# A nanobody against a clostridial PqqD family protein

An arginine stood out from one strand of the target, a PqqD family protein from Clostridia. In the starting model, the nanobody's CDR3 ran along this strand, while CDR2 and part of the framework covered the adjoining surface. All structures and binding effects here were predicted by computer, and none was an experimental observation.

Target sequence: MKLKDTYISHESDGEQVLVDTSCEFSGVIRNNSTSAFIVELLRHDTTLDEIADAMFEKYDAPRDRLRADAEAVIEKLRSVGAIEE

Starting nanobody: QVQLQESGGGLVQAGGSLRLSCAASGRTDSLEAAGWFRQAPGKEREFVAAVFFRGGITYNADSVKGRFTISRDNAKNTVSLQMNSLKPEDTAVYYCAASLDDIFFVNHIDYWGQGTQVTVSS

Predicted structure:
């Protein structure tokens, strides 16, 4: 899975605003710094387990918790059609 | 369970300013984002500006960047849109919108206001 190439990000104060350039009139999505990290991993084709492993290298938290957080972010992006399977 | 009421619309000459307000009532403590869309005759409803309540993050559409400023007054449950340097192209019905999460997309909005007309004459 990966994020559609039409999505660009704007960074501010460790937060991210995600915009679909093919449909800018639709609105915007806000991501915190952790969600932004996951979004950047989704720039290339990847898996939930690969994302969880990358998060585990970066964050001092249980891997099961990091995997659940990543899954929630991915589901949010799927709900607006931002993910290519 | 949330009602949104816009005010401040009207007729203004090009180059002028208006300030829109949106008052929220009801069960407002679950809202995560609010902002504005607009719809000109014969066009689709388009994003204008949003504020995300956690962190106070704001974003303006490119077409209004530098001219419009969105702000929120937590104590009054009010979101405002200051519109400066108005152009005839800004003529539209402006809708207040609110979301229960960090997704502020036209297809994902949980609550809509009734709209307020803004008309910019040349």
């Amino acid at each position: 899975m990966k994020l559609k190439d039409t999505y660009i990000s704007h960074e501010s104060d460790g937060e991210q605003v995600l915009v679909d350039t093919s449909c800018e009139f639709s609105g915007v999505i806000r991501n915190n710094s952790t969600s932004a990290f996951i979004v950047e991993l989704l720039r290339h084709d990847t898996t939930l387990d690969e994302i969880a492993d990358a998060m585990f290298e970066k964050y001092d938290a249980p891997r099961d918790r990091l995997r659940a957080d990543a899954e929630a972010v991915i589901e949010k992006l799927r709900s607006v059609g931002a993910i290519e399977e | 369970q949330v009602q949104l009421q816009e005010s401040g619309g009207g007729l203004v000459q090009a180059g002028g300013s208006l300030r829109l307000s949106c008052a929220a009532s009801g069960r407002t403590d679950s809202l995560e984002a609010a902002g504005w869309f607009r719809q000109a005759p014969g066009k689709e409803r388009e994003f204008v500006a949003a504020v995300f309540f956690r962190g106070g993050i704001t974003y303006n559409a490119d077409s209004v960047k530098g001219r419009f400023t969105i702000s929120r007054d937590n104590a009054k449950n009010t979101v405002s849109l200051q519109m400066n340097s108005l152009k005839p192209e800004d003529t539209a019905v402006y809708y207040c919108a609110a979301s229960l999460d960090d997704i502020f997309f036209v297809n994902h909005i949980d609550y809509w206001g009734q709209g307020t007309q803004v008309t910019v004459s040349s």

Numbering ran sequentially along each chain, without an antibody scheme. Each round made substitutions in the template, the best design up to that point.

## CDR3 and CDR2 around the arginine

Round 1 made I109V in CDR3, and predicted affinity held steady. Neither side chain kept a lasting contact with the target, which probably made a methyl group easy to spare. Small gains elsewhere, including binder Phe105 reaching target Tyr7 and Asp20, brought no clear benefit, and the template stayed.

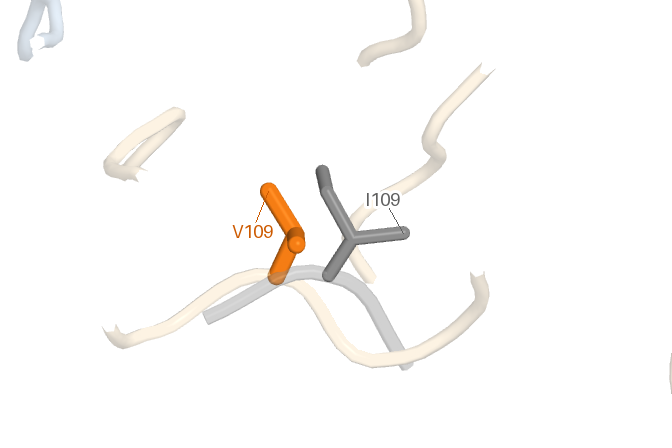
I109V, with the old side chain gray and the new one orange; target residues, blue in the close-ups, are too distant to appear. Only one of the repeated predictions is pictured each time, with dashes for its possible hydrogen bonds; the text follows the consensus of the predictions, so the two can differ.

With I103P in round 2, predicted affinity fell sharply. Ile103 of CDR3 had rested against target Ile29 and Lys76, and the variant could not be placed reliably. Proline may have both removed that packing and distorted the backbone between binder Asp102 and Phe104, which hydrogen-bonded to the target strand.

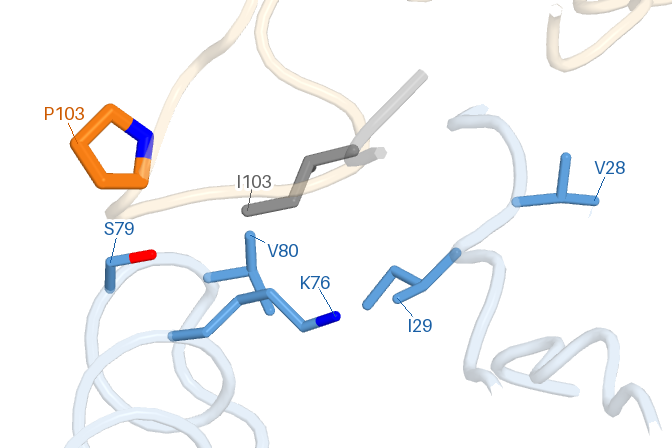
I103P laid onto the template's pose, near target Ile29, Lys76 and Val80.

Round 3 tried F52L in CDR2, at a large cost in predicted affinity. The ring had lain against target Val28 and Arg30, and no dependable complex emerged without it. Leucine, though hydrophobic, perhaps lacked the flat face that suits an arginine neighbor.

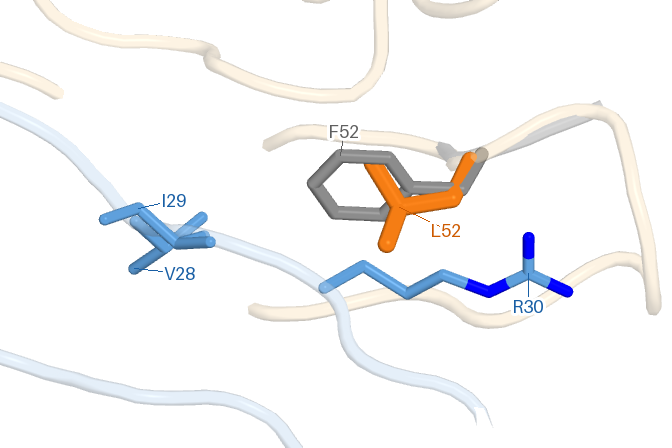
F52L laid onto the template's pose, beside target Val28, Ile29 and Arg30.

Round 4 combined I57L, Y59L and D102R, and predicted affinity dropped steeply. In CDR2, Ile57 had touched target Glu15, while Tyr59 had hydrogen-bonded to target His10 and covered Val17, Val19 and Val28. Binder Asp102 had formed a salt bridge with target Arg30, where a second arginine could be repelled. With the pose uncertain, no single substitution could be blamed.

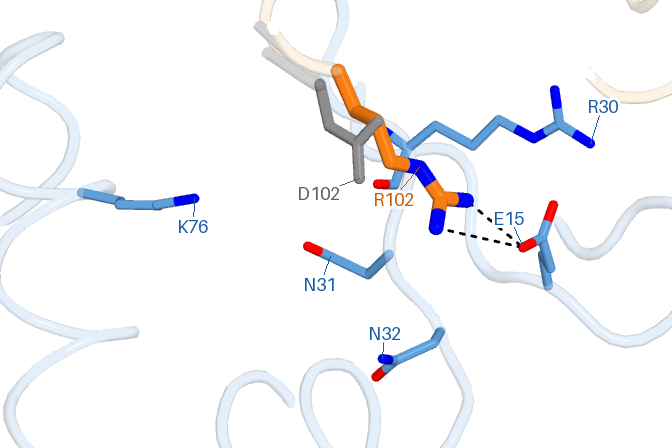
D102R with target Glu15, Arg30 and Lys76.

F52L, F104Y and V106T together, in round 5, lowered predicted affinity greatly and left no credible pose. Phe104 and Val106 of CDR3 had made backbone hydrogen bonds to target Val28 and Ser26, respectively. F52L had done comparable damage alone, so little could be learned about the added hydroxyl groups.

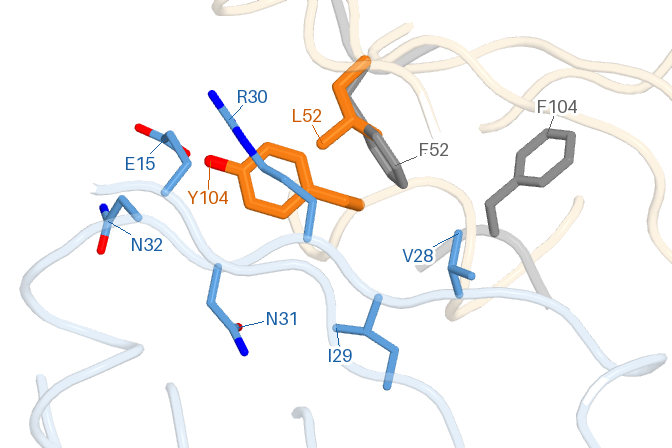
F104Y and F52L laid onto the template's pose, near target Glu15, Val28 and Arg30.

Predicted affinity also fell heavily with F104S in round 6, and the binding mode became uncertain. The contacts did not explain this, since serine could in principle make the same backbone bond to target Val28. The ring may have supported the loop's own shape.

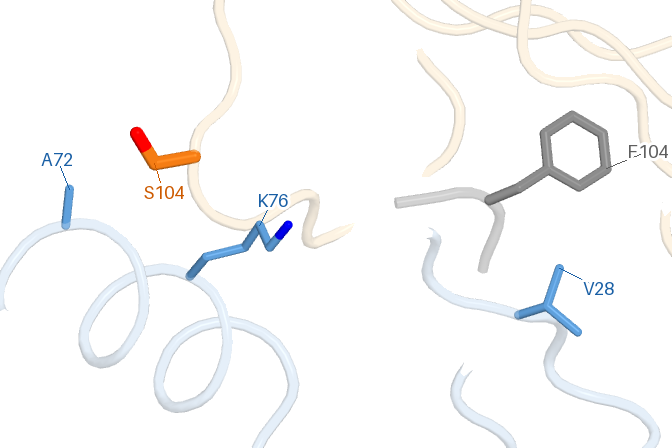
F104S laid onto the template's pose, with target Val28, Ala72 and Lys76.

Round 7 introduced A50K in CDR2, and predicted affinity plunged. The alanine had only grazed target Val28. No reliable pose was found for the lysine variant, plausibly because a long, charged chain was ill suited to this nonpolar spot.

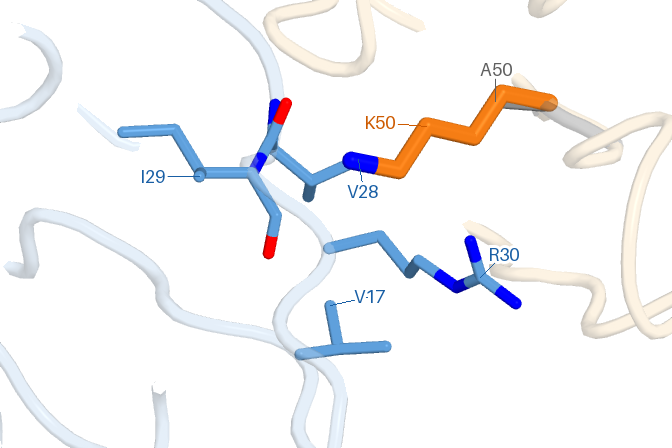
A50K laid onto the template's pose, near target Val17, Val28 and Arg30.

D102H, in round 8, left predicted affinity about level. Histidine gave up the salt bridge to target Arg30 but kept the backbone bond and packing, suggesting that the charge was dispensable. A new salt bridge between binder Asp101 and target Lys76 may have compensated, although CDR2 also lost packing against target His10 and Glu15. The template was unchanged.

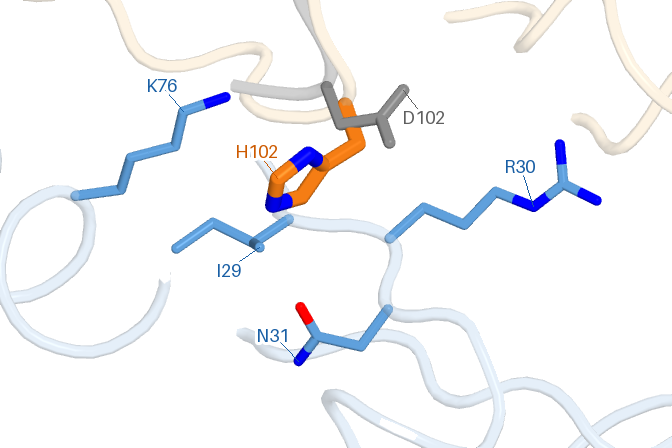
D102H with target Ile29, Arg30 and Lys76.

## CDR2 and the valine patch

Round 9 brought together A50F, R54H and Y59L; predicted affinity fell a long way, and the pose was unresolved. Binder Arg54 had touched target Arg30 and shared a hydrogen bond with it through backbone atoms on one side. Crowding at position 50 or loss of the Tyr59 ring over the target's valines could also have contributed.

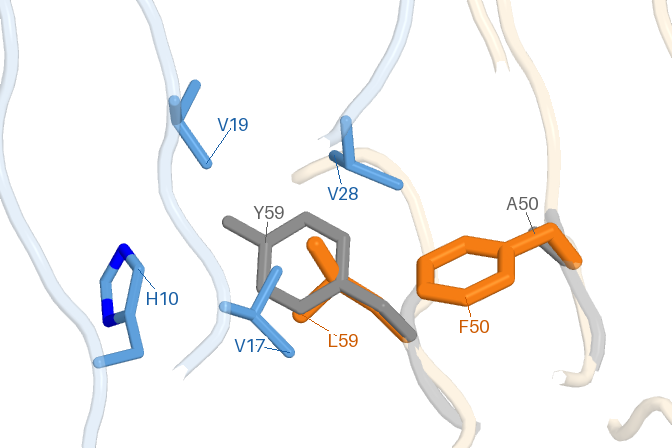
Y59L and A50F laid onto the template's pose, with target His10, Val17, Val19 and Val28.

For F52S, G55P and D102N in round 10, the fall in predicted affinity was again large. All three positions had bordered target Arg30, binder Gly55 only faintly. Losing the Phe52 ring was a likely cause and proline may have strained CDR2, but no trustworthy complex was available to distinguish them.

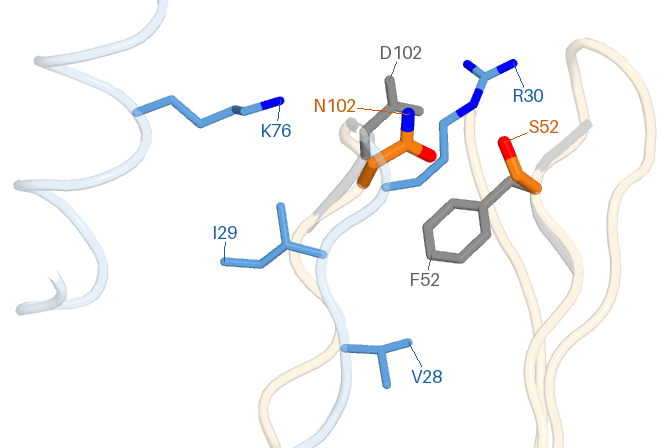
D102N and F52S laid onto the template's pose, near target Val28, Arg30 and Lys76.

Round 11 tested Y59L, I103Q and F105Y, and predicted affinity declined severely, with no settled pose. Phe105 of CDR3 had lain along target Ser26 to Ile29 and against Val80. Both CDR3 substitutions added polar groups beside largely nonpolar surface, but their effects could not be separated from that of Y59L.

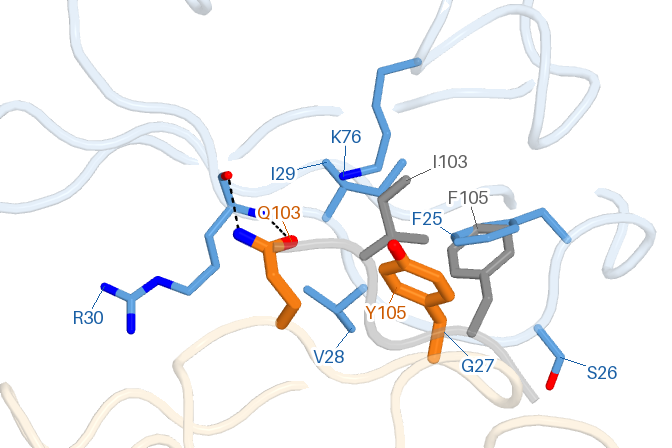
F105Y and I103Q with target Phe25 through Arg30 and Lys76.

Y59I came alone in round 12, and predicted affinity fell. Isoleucine still met target Val17 and Val28 but lost Val19 and all contact with His10, including the hydrogen bond. Binder Phe105 picked up target Tyr7 and Asp20 without making up the difference. A branched aliphatic chain seemed too small to span this patch.

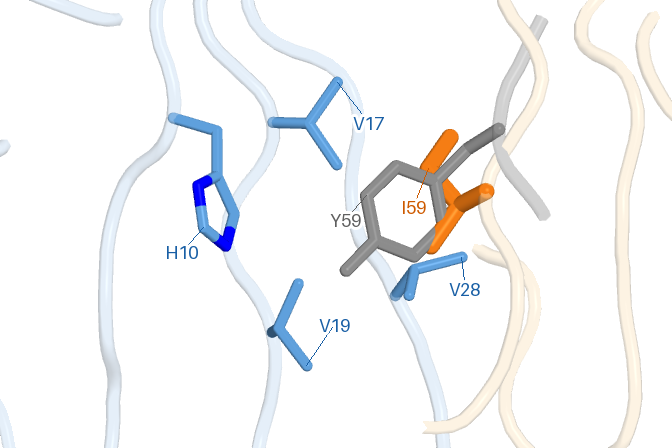
Y59I against target His10, Val17, Val19 and Val28.

In round 13, G55I, Y59N and D102N sent predicted affinity far down, and the variant could not be positioned with confidence. Asparagine at 59 offered the target's valines little hydrophobic surface, while isoleucine at 55 added bulk near target Arg30. Either might have mattered, as might the lost charge at 102.

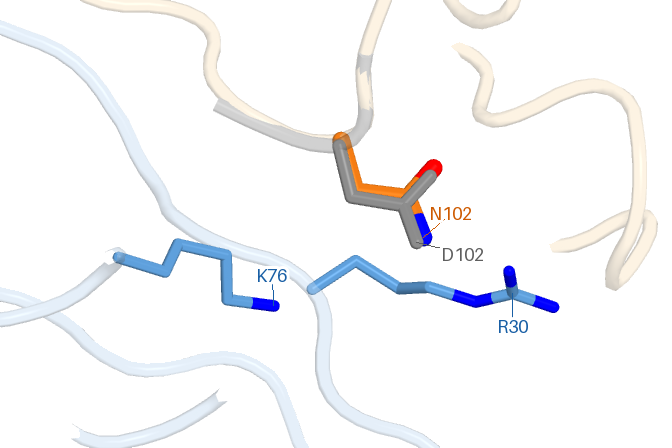
D102N laid onto the template's pose, with target Arg30 and Lys76.

Round 14 made A50I, I57T and D102A, and predicted affinity fell. Neither Ile50 nor Thr57 held a steady target contact, and Ala102 kept its backbone bond and packing with target Arg30 but no salt bridge. Binder Val106 lost its backbone bond to target Ser26, while binder Asn107 gained a hydrogen bond to the target's Ser79 backbone. The interface apparently shifted, though the responsible substitution was unclear.

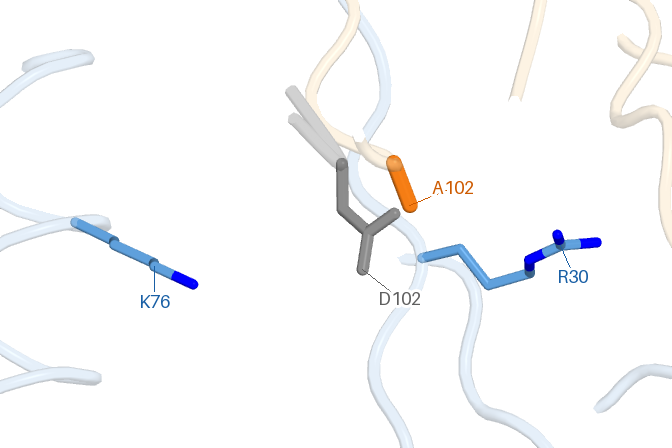
D102A with target Arg30 and Lys76.

## The target's loop and strand

With F105S in round 15, predicted affinity scarcely moved, and the template stayed. Serine touched only target Phe25, giving up the ring's extensive packing, while framework Phe47 gained a backbone hydrogen bond to target Ser26. The ring evidently contributed less than its contacts implied.

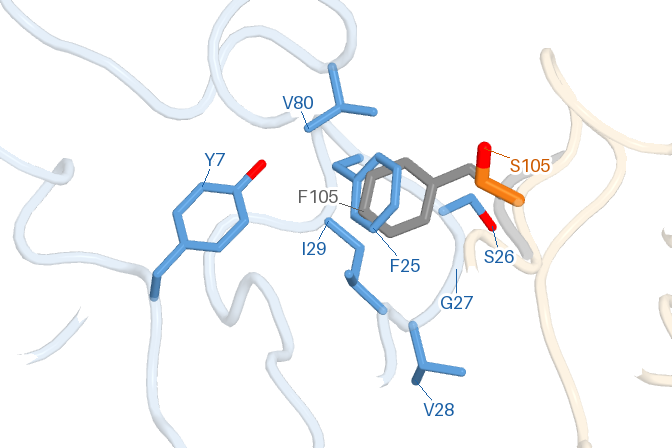
F105S with target Tyr7, Phe25 through Ile29 and Val80.

Round 16 tried F52E, and predicted affinity fell drastically, with no dependable pose. Glutamate might have paired with target Arg30, but could not replace the ring's cover of Val28. Together with the leucine and serine variants, this pointed to a need for aromatic shape.

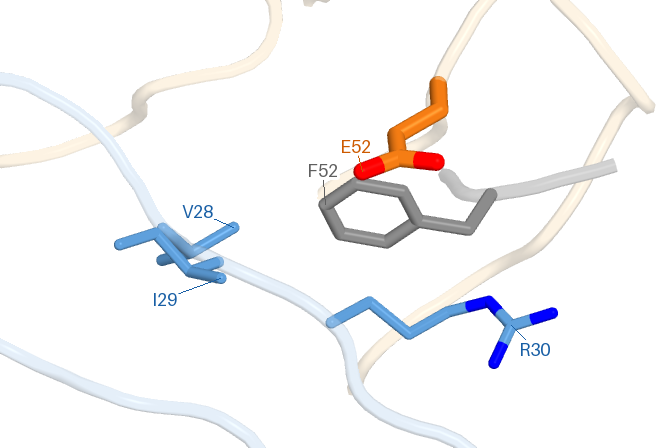
F52E laid onto the template's pose, beside target Val28, Ile29 and Arg30.

Round 17 made F105G, and predicted affinity rose. Glycine merely brushed target Phe25, Ser26 and Gly27. However, binder Phe47 gained the backbone bond to target Ser26, binder Ile103 reached target Phe25, and binder His108 hydrogen-bonded to the target's Ser79 backbone. Removing the side chain may have let the loop settle more closely than even serine allowed. This design became the template.

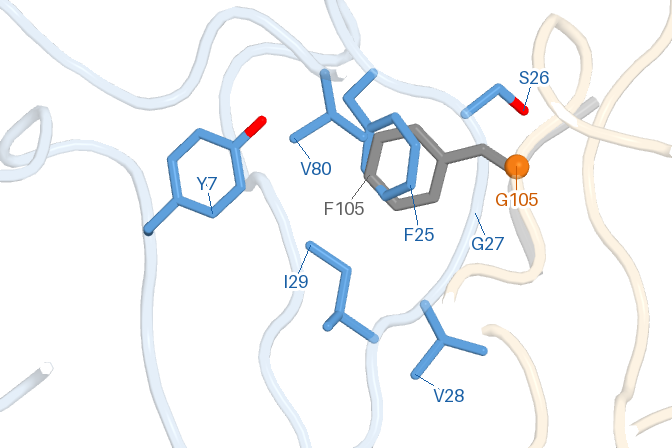
F105G with target Tyr7, Phe25 through Ile29 and Val80.

A50V, I57T and D102E, added in round 18, left predicted affinity essentially unchanged. Val50 packed against target Val28, Thr57 traded packing on target Glu15 and Arg30 for a hydrogen bond to Glu15, and Glu102 preserved the aspartate's interactions with Arg30. Binder His108 lost a hydrogen bond to target Ser79. Gains and losses may have canceled, and none of these substitutions was kept.

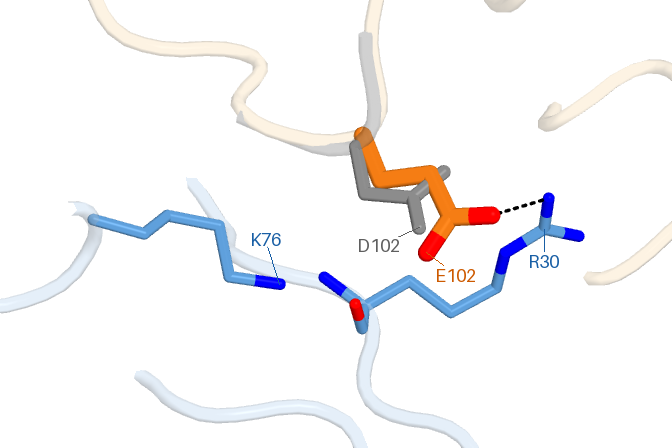
D102E with target Arg30 and Lys76.

Round 19 combined Y59W, N107D and I109V, and predicted affinity rose. Tryptophan covered target His10, Val17, Val19 and Val28, as tyrosine had, perhaps more fully with its larger ring. Positions 107 and 109 in CDR3 had no steady target contact before or after, and a hydrogen bond from binder His108 to target Ser79 was lost. I109V had been neutral in round 1, but neither Y59W nor N107D was tested alone, so the credit remained shared. All three were carried forward.

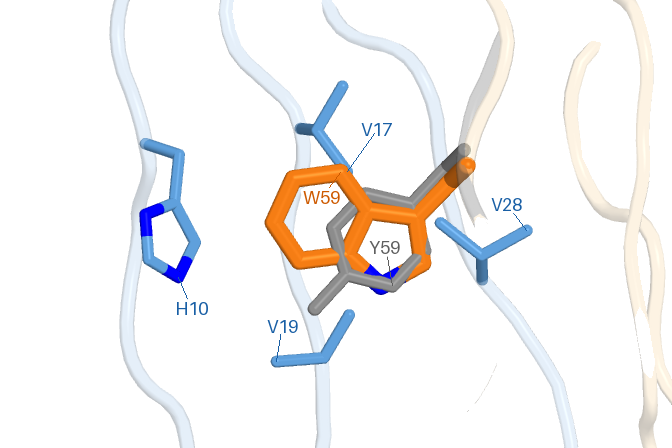
Y59W against target His10, Val17, Val19 and Val28.

## The whole interface

The round 19 design was the best overall, carrying Y59W, F105G, N107D and I109V. Its predicted affinity was far above the starting design's, and its interface was modelled with confidence.

Final nanobody: QVQLQESGGGLVQAGGSLRLSCAASGRTDSLEAAGWFRQAPGKEREFVAAVFFRGGITWNADSVKGRFTISRDNAKNTVSLQMNSLKPEDTAVYYCAASLDDIFGVDHVDYWGQGTQVTVSS

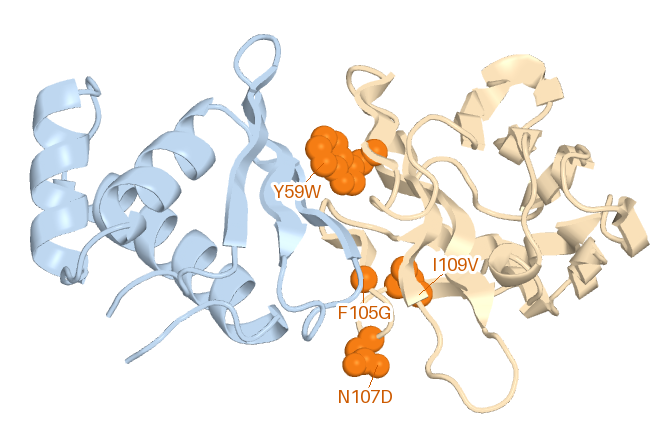
The final complex, with the target pale blue, the nanobody pale orange and side chains that differ from the start as orange spheres.

The predictions favored a CDR3 that paired with the target strand through backbone hydrogen bonds, from binder positions 102, 104 and 106 to target Arg30, Val28 and Ser26. They favored keeping hydrophobic Ile103 against target Phe25, Ile29, Lys76 and Val80, keeping phenylalanine at 104, and using glycine at 105. Position 102 accepted histidine, or glutamate alongside other substitutions, so its salt bridge appeared optional.

In CDR2, the predictions favored aromatic side chains: phenylalanine at 52 against target Val28 and Arg30, and tyrosine or tryptophan at 59 across target His10 and the valines. Position 50 suited a small nonpolar residue. They disfavored lysine at 50, proline at 103, and smaller, nonaromatic replacements at 52, 59 or 104.